Researcher: The target is the toxin CcdB from Desulfuromonadia.

Target sequence: MAQFDVYENADPESRTVIPFLLDVQHDLHQKLATRTVIPLVPIFSTDMEIKKLCPRFKVMGQDVAMSTPEMAGYPVCDLGIKVMSLTEDRTEILGAIDFLLSGF

Starting minibinder: SRLYRLVDLAERRDFKAAAEELRRAVREEPPNEAFYLFWNVLGVLASSAGEEERRELEGFAKEFKAAKRSEKMDIVRRFIRHIAAQ

The two are predicted to dock like this:
């Protein structure tokens, strides 16, 4: 469990629309019972075109968009299987979060 | 796991094998898991598709999102037949 790990969404109500969750919580805060996560949604399923706010990545063979405005707290015990890490994309991910919160 | 096998088949564009594995999922898994597997296969294929194929796949996605839960499995079965014919 580390910042920028990507998990399968295990929630039966949302997983057919939101297949993955991106963990954006800094490793300094890894003892908390929750993680701050952002949905990763398939490009084919969304109209979201603002690339700075909603950057795109490839996860499990598909193009996904980071749905930054849907950032939420998520219980650690409900996290699904880790499928990969986006740590090489940290600058773009953190830039999107900064843009959401500060407009810059 | 079946997800990783389906993703691999879809990335290779092995349509017949992907269709057969999805057909097994429809038969063997709970509906929510079959829906999840369908959605992921659709996403992988759409990510490597040309414009015409992508438009067809987006059609399945729109239909699936709009459908009543009771109708969603019929869409998945139609998708399976569609890719098996490729």
């Amino acid at each position: 469990m580390a910042q920028f790990d990507v998990y399968e969404n295990a929630d039966p109500e949302s997983r057919t629309v939101i297949p993955f969750l991106l963990d954006v919580q800094h490793d300094l805060h890894q003892k908390l019972a929750t993680r701050t996560v952002i949905p990763l949604v398939p490009i084919f399923s969304t109209d979201m075109e603002i690339k700075k706010l909603c950057p795109r990545f490839k996860v499990m063979g598909q193009d996904v968009a980071m749905s930054t405005p849907e950032m939420a707290g998520y219980p650690v015990c409900d996290l699904g299987i880790k499928v990969m890490s986006l740590t090489e994309d940290r600058t773009e991910i953190l830039g999107a979060i900064d843009f959401l919160l500060s407009g810059f | 796991s079946r997800l990783y096998r389906l993703v691999d088949l879809a990335e290779r564009r092995d349509f017949k094998a992907a269709a057969e594995e999805l057909r097994r999922a429809v038969r063997e898994e709970p509906p929510n898991e079959a829906f999840y597997l369908f959605w992921n296969v659709l996403g992988v294929l759409a990510s490597s598709a040309g414009e015409e194929e992508r438009r067809e796949l987006e059609g399945f996605a729109k239909e699936f999102k709009a459908a009543k839960r009771s109708e969603k499995m019929d869409i998945v079965r139609r998708f399976i037949r569609h890719i098996a014919a490729q």

Modeller: All structures and binding changes here are computed predictions, not measurements.

Researcher: The first step changes the binder's Ser47 to Lys. What does the serine touch?

Modeller: From helix 3, it rests against the target's Gln62 and Asp63 and hydrogen-bonds to the Asp63 backbone. Lysine is predicted to impair binding, and the variant has no reliable placement. A long side chain probably cannot reproduce that close hydrogen bond.

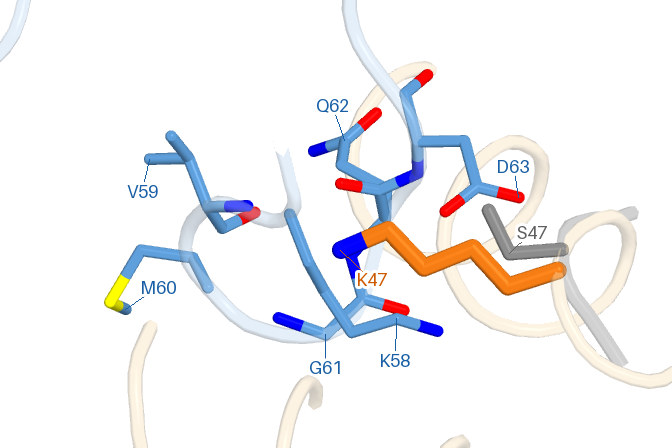
Ser47 to Lys near target Gln62 and Asp63, with the old side chain gray, the new one orange and target residues blue. Throughout, dashed lines are the polar contacts of just the one model drawn; the text counts only contacts that most of the models share.

Researcher: What about Ser47 to Gln, at the same spot?

Modeller: Predicted binding is weaker, with the pose uncertain. Glutamine can donate hydrogen bonds, so length may matter more than polarity here.

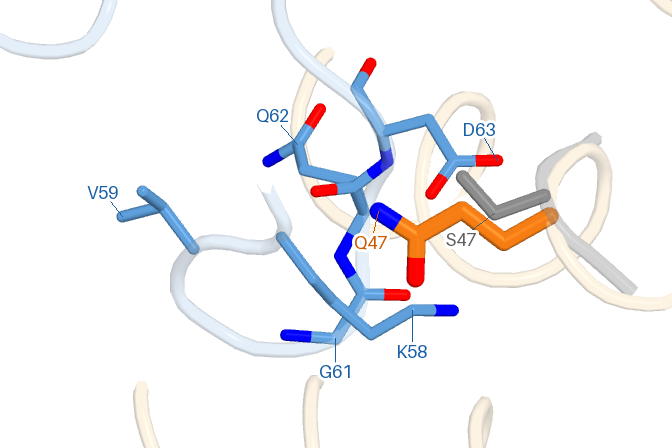
Ser47 to Gln beside target Gln62 and Asp63.

Researcher: Next come Val7 to Leu, Leu42 to Met, Arg54 to Gln and Glu58 to Arg.

Modeller: Val7, in helix 1, contacts target Met60, and Leu42 contacts target Phe44. In helix 4, Arg54 and Glu58 graze Phe44, with Arg54 also brushing target Ile43. Predicted affinity decreases. No dependable pose emerges, and no single substitution can be blamed.

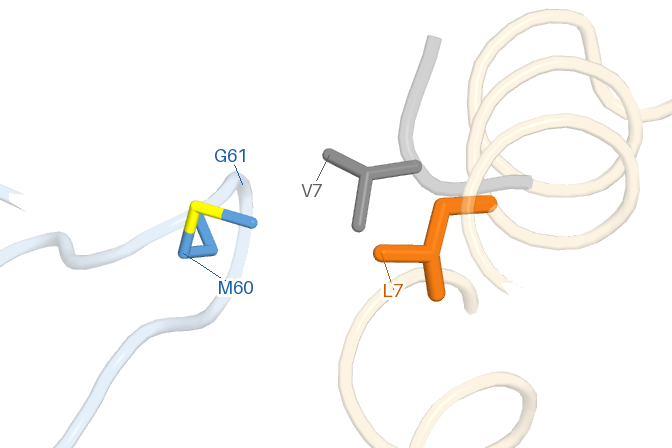
Val7 to Leu near target Met60 and Gly61.

Researcher: And Tyr36 to Phe alone?

Modeller: This helix 3 tyrosine lies against target Glu8, Arg15 and Pro19, hydrogen-bonding to the Pro19 backbone. The change is predicted to destabilize the complex, leaving its arrangement unclear. Phenylalanine keeps the ring, so the missing hydroxyl is the likely cause.

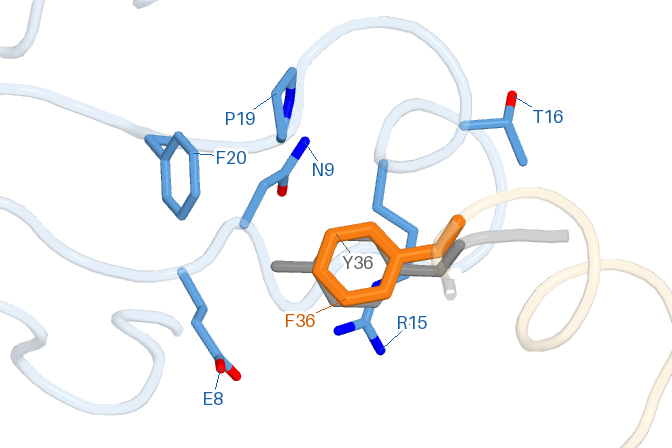
Tyr36 to Phe among target Glu8, Arg15 and Pro19.

Researcher: How about Asp8 to Glu, Glu11 to Gln, Arg55 to Lys and Lys65 to Glu?

Modeller: Asp8 and Arg55 have no lasting target contact. Glu11 touches target Gly61, and Lys65 hydrogen-bonds to the backbone of target Ser45. Predicted binding is stronger, so this becomes the working design.

Gln11 still meets Gly61, Glu65 only skims target Val17, and the other two remain out of contact. Elsewhere, binder Asn32 gains a hydrogen bond to the target's Pro12 backbone. Binder Trp39 moves its hydrogen bond from the target's Thr16 backbone to that of Val17 and reaches Pro42, while Tyr36 loses its bond to Pro19. This resettling may explain the gain, but no substitution is isolated.

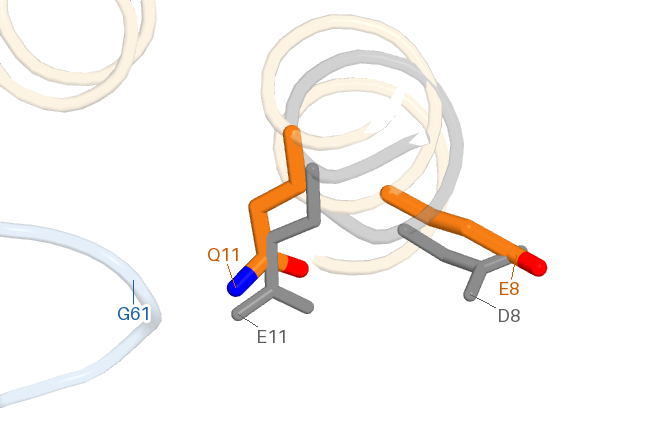
Glu11 to Gln and Asp8 to Glu, with target Gly61.

Researcher: From there, what does Glu33 to Leu do?

Modeller: Glu33, in helix 3, forms a salt bridge with target Arg15. Predicted affinity decreases sharply, and the binder has no well-defined position. Leucine cannot pair with the arginine's charge, which probably accounts for the loss.

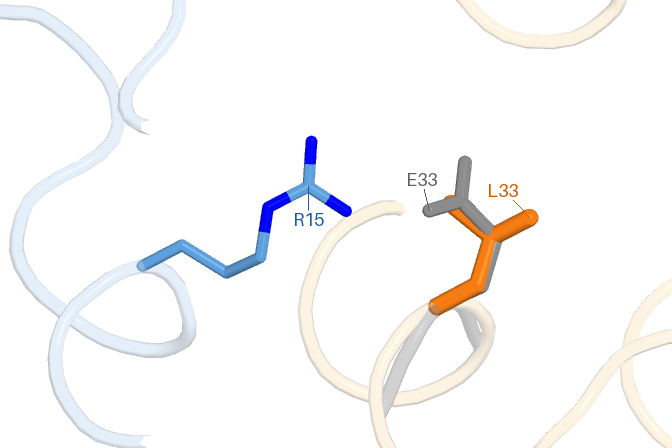
Glu33 to Leu near target Arg15.

Researcher: Then Tyr36 to Val, Ala46 to Val, Ser47 to Pro and Arg54 to Lys?

Modeller: Tyr36 now hydrogen-bonds to target Glu8 and still touches Arg15 and Pro19. Ser47 retains its Asp63 bond, Ala46 meets target Phe44, and Arg54 lies on Phe44 and Thr46. Predicted binding is much weaker, with no trustworthy pose. Losing the tyrosine or putting proline in the helix could each contribute.

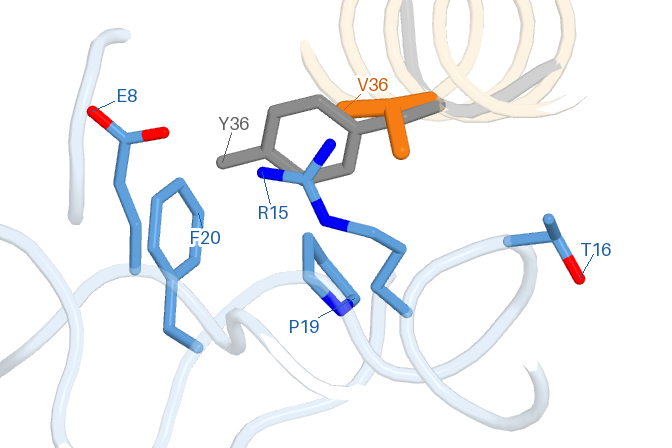
Tyr36 to Val near target Glu8, Arg15 and Pro19.

Researcher: What about Tyr4 to Phe, Val7 to Ile, Trp39 to Phe and Ala61 to Leu?

Modeller: Tyr4 and Val7 sit against target Met60, and Ala61 against target Phe44. Trp39 spans target Thr16, Val17, Pro19, Pro42 and Phe44, hydrogen-bonding to the Val17 backbone. The set is predicted to impair binding severely, and the placement is unresolved. Phenylalanine lacks tryptophan's breadth and ring NH, a plausible cause, though the other changes may share responsibility.

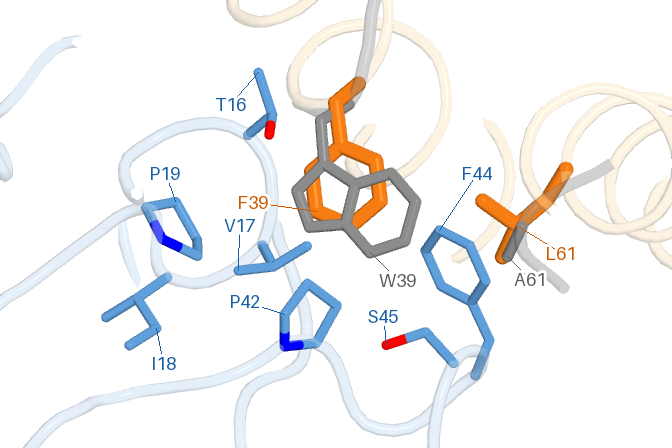
Trp39 to Phe and Ala61 to Leu around target Thr16, Val17, Pro42 and Phe44.

Researcher: And Glu33 to Asp?

Modeller: This shortens the partner of target Arg15 by one carbon. Predicted affinity increases greatly, and Asp33 joins the working design. The salt bridge persists, and neighbouring binder Asn32 now nestles against target Pro12 and Thr16. The shorter acid may let this end of helix 3 sit closer while keeping the charge that leucine lacks.

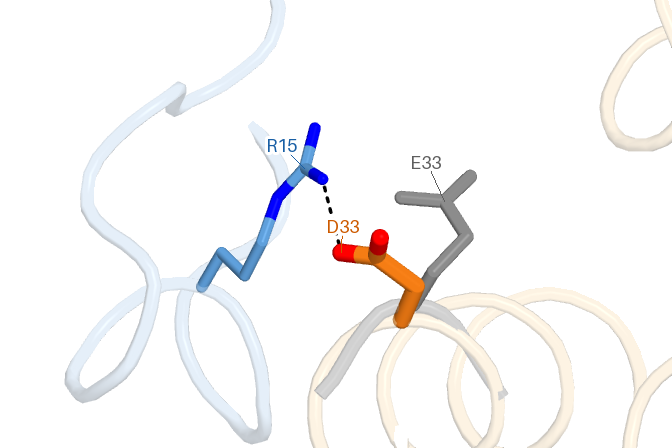
Glu33 to Asp beside target Arg15.

Researcher: What happens with Leu37 to His?

Modeller: Leu37, also in helix 3, makes no consistent contact with the target. The substitution is predicted to improve binding and is carried forward. Histidine makes no consistent contact either, so the contacts do not explain the gain.

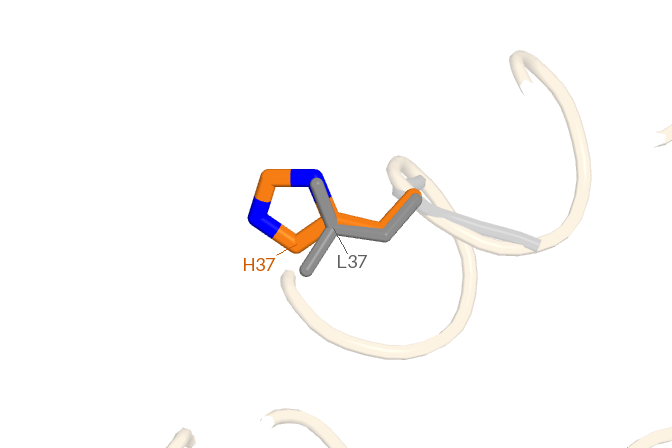
Leu37 to His, with no target residue close enough to draw.

Researcher: And Val44 to Pro?

Modeller: The binder's Val44, in helix 3, leans on target Gly61 and Gln62. Proline is predicted to destabilize the complex greatly, and no clear pose remains. It probably disturbs valine's fit and, lacking a backbone NH, may also distort the helix.

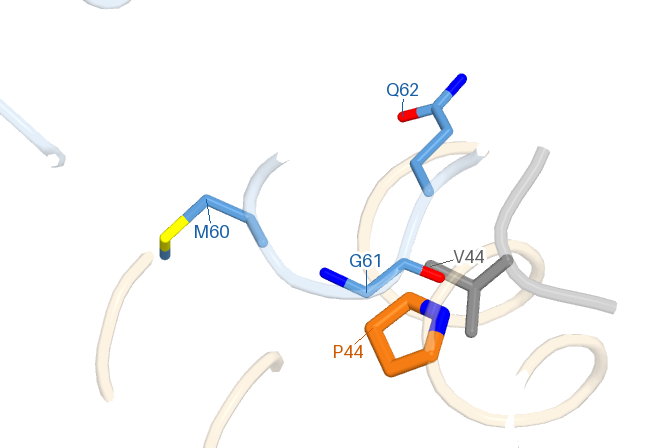
Val44 to Pro near target Gly61 and Gln62.

Researcher: Next are Asn32 to Leu, Asp33 to Glu, Trp39 to Tyr and Ser48 to Lys.

Modeller: Asn32 bonds to the target's Pro12 backbone, Asp33 pairs with Arg15, and Trp39 covers the patch around Val17. Ser48 has no regular partner. Predicted binding is far weaker, with the geometry in doubt. Undoing the favorable aspartate probably contributes, as may losing the asparagine's amide and the tryptophan's broad ring.

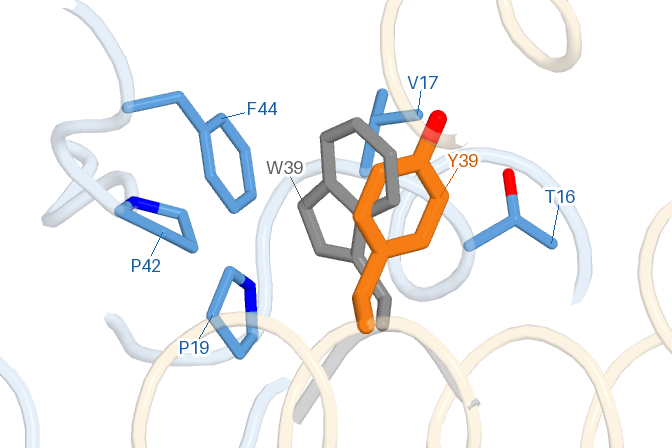
Trp39 to Tyr among target Thr16, Val17, Pro19, Pro42 and Phe44.

Researcher: What of Asp33 to Leu, Asn40 to Leu, Ala46 to Leu and Glu58 to Gln?

Modeller: Asp33 holds target Arg15, and Asn40 hydrogen-bonds to target Gln62. Ala46 and Glu58 touch target Phe44, with Glu58 also reaching Ser45. Predicted affinity decreases steeply, without a credible pose. Leucine at 33 is already unfavorable alone, so this says little about the other substitutions.

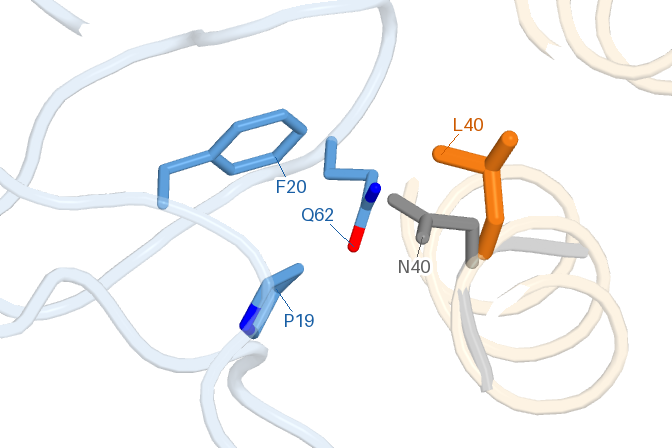
Asn40 to Leu near target Pro19, Phe20 and Gln62.

Researcher: And Ser47 to Pro by itself?

Modeller: The serine still touches target Gln62 and bonds to the Asp63 backbone. Proline is predicted to impair binding heavily, leaving the placement uncertain. It cannot donate that hydrogen bond and may bend the helix. Together with lysine and glutamine, it suggests the site needs a short donor.

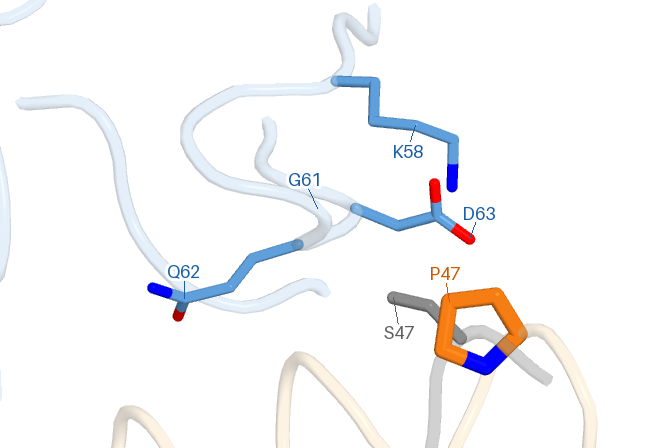
Ser47 to Pro beside target Gln62 and Asp63.

Researcher: How does Val44 to Ala fare?

Modeller: It trims the side chain lying on target Gly61 and Gln62. Predicted binding is much weaker, and the binder finds no settled position. Alanine suits helices, so valine's branched bulk itself seems important, and proline's penalty need not come from distortion alone.

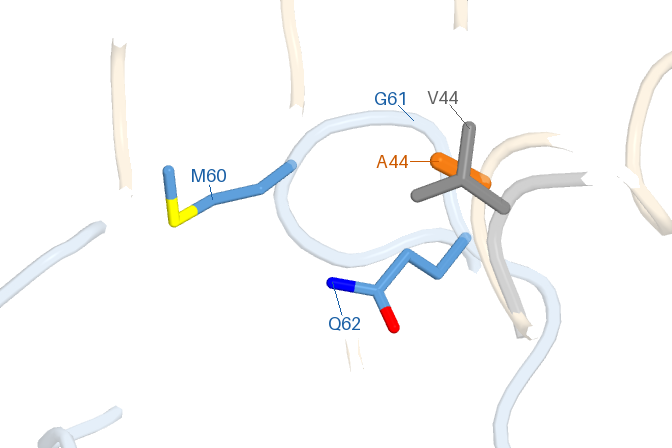
Val44 to Ala near target Gly61 and Gln62.

Researcher: What about Leu3 to Ile, Tyr36 to Phe, Ser47 to His and Arg54 to His?

Modeller: Leu3 contacts target Glu8 and Met60, and Arg54 contacts Thr46. Tyr36 and Ser47 hydrogen-bond to Glu8 and the Asp63 backbone, respectively. The combination is predicted to destabilize the complex severely, with no reliable pose. Removing both hydroxyls is a likely cause, consistent with the single substitutions at those positions.

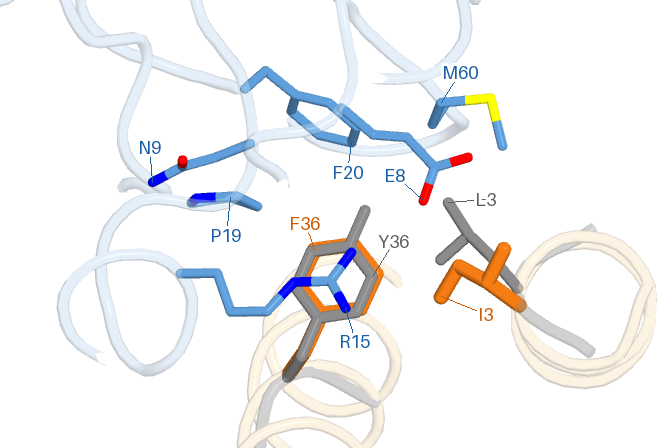
Tyr36 to Phe and Leu3 to Ile near target Glu8, Arg15, Pro19 and Met60.

Researcher: Which design is best overall?

Modeller: The working design with Glu8, Gln11, Asp33, His37, Lys55 and Glu65. Its predicted binding is far stronger than the starting design's, and its interface is modelled with confidence.

Final sequence: SRLYRLVELAQRRDFKAAAEELRRAVREEPPNDAFYHFWNVLGVLASSAGEEERKELEGFAKEFEAAKRSEKMDIVRRFIRHIAAQ

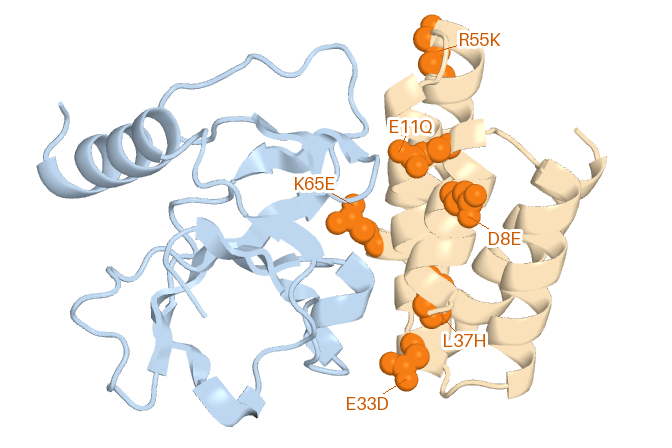
The whole final complex, with the target pale blue, the binder pale orange and side chains that differ from the start as orange spheres.

Researcher: So what does this target want from a binder?

Modeller: The predictions favor an interface carried by the binder's helix 3. Single substitutions support an acid at 33 facing target Arg15, preferably aspartate, and tyrosine at 36 near target Glu8 and Pro19. They also support valine at 44 against target Gly61 and Gln62, and serine at 47 for the Asp63 backbone. Histidine is favored over leucine at 37, for unclear reasons.

Other preferences rest on modelled contacts and grouped changes, so they are less certain. Tryptophan at 39 spans target Val17, Pro42 and Phe44, while asparagines at 32 and 40 bond to target Pro12 and Gln62. Binder Leu3, Tyr4 and Val7 cover target Met60, and binder Leu42, Ala46 and Ala61 offer nonpolar surfaces to Phe44.

The predictions argue against losing the charge at 33 or the hydroxyl at 36, shrinking 44, lengthening 47, or placing proline at 44 or 47.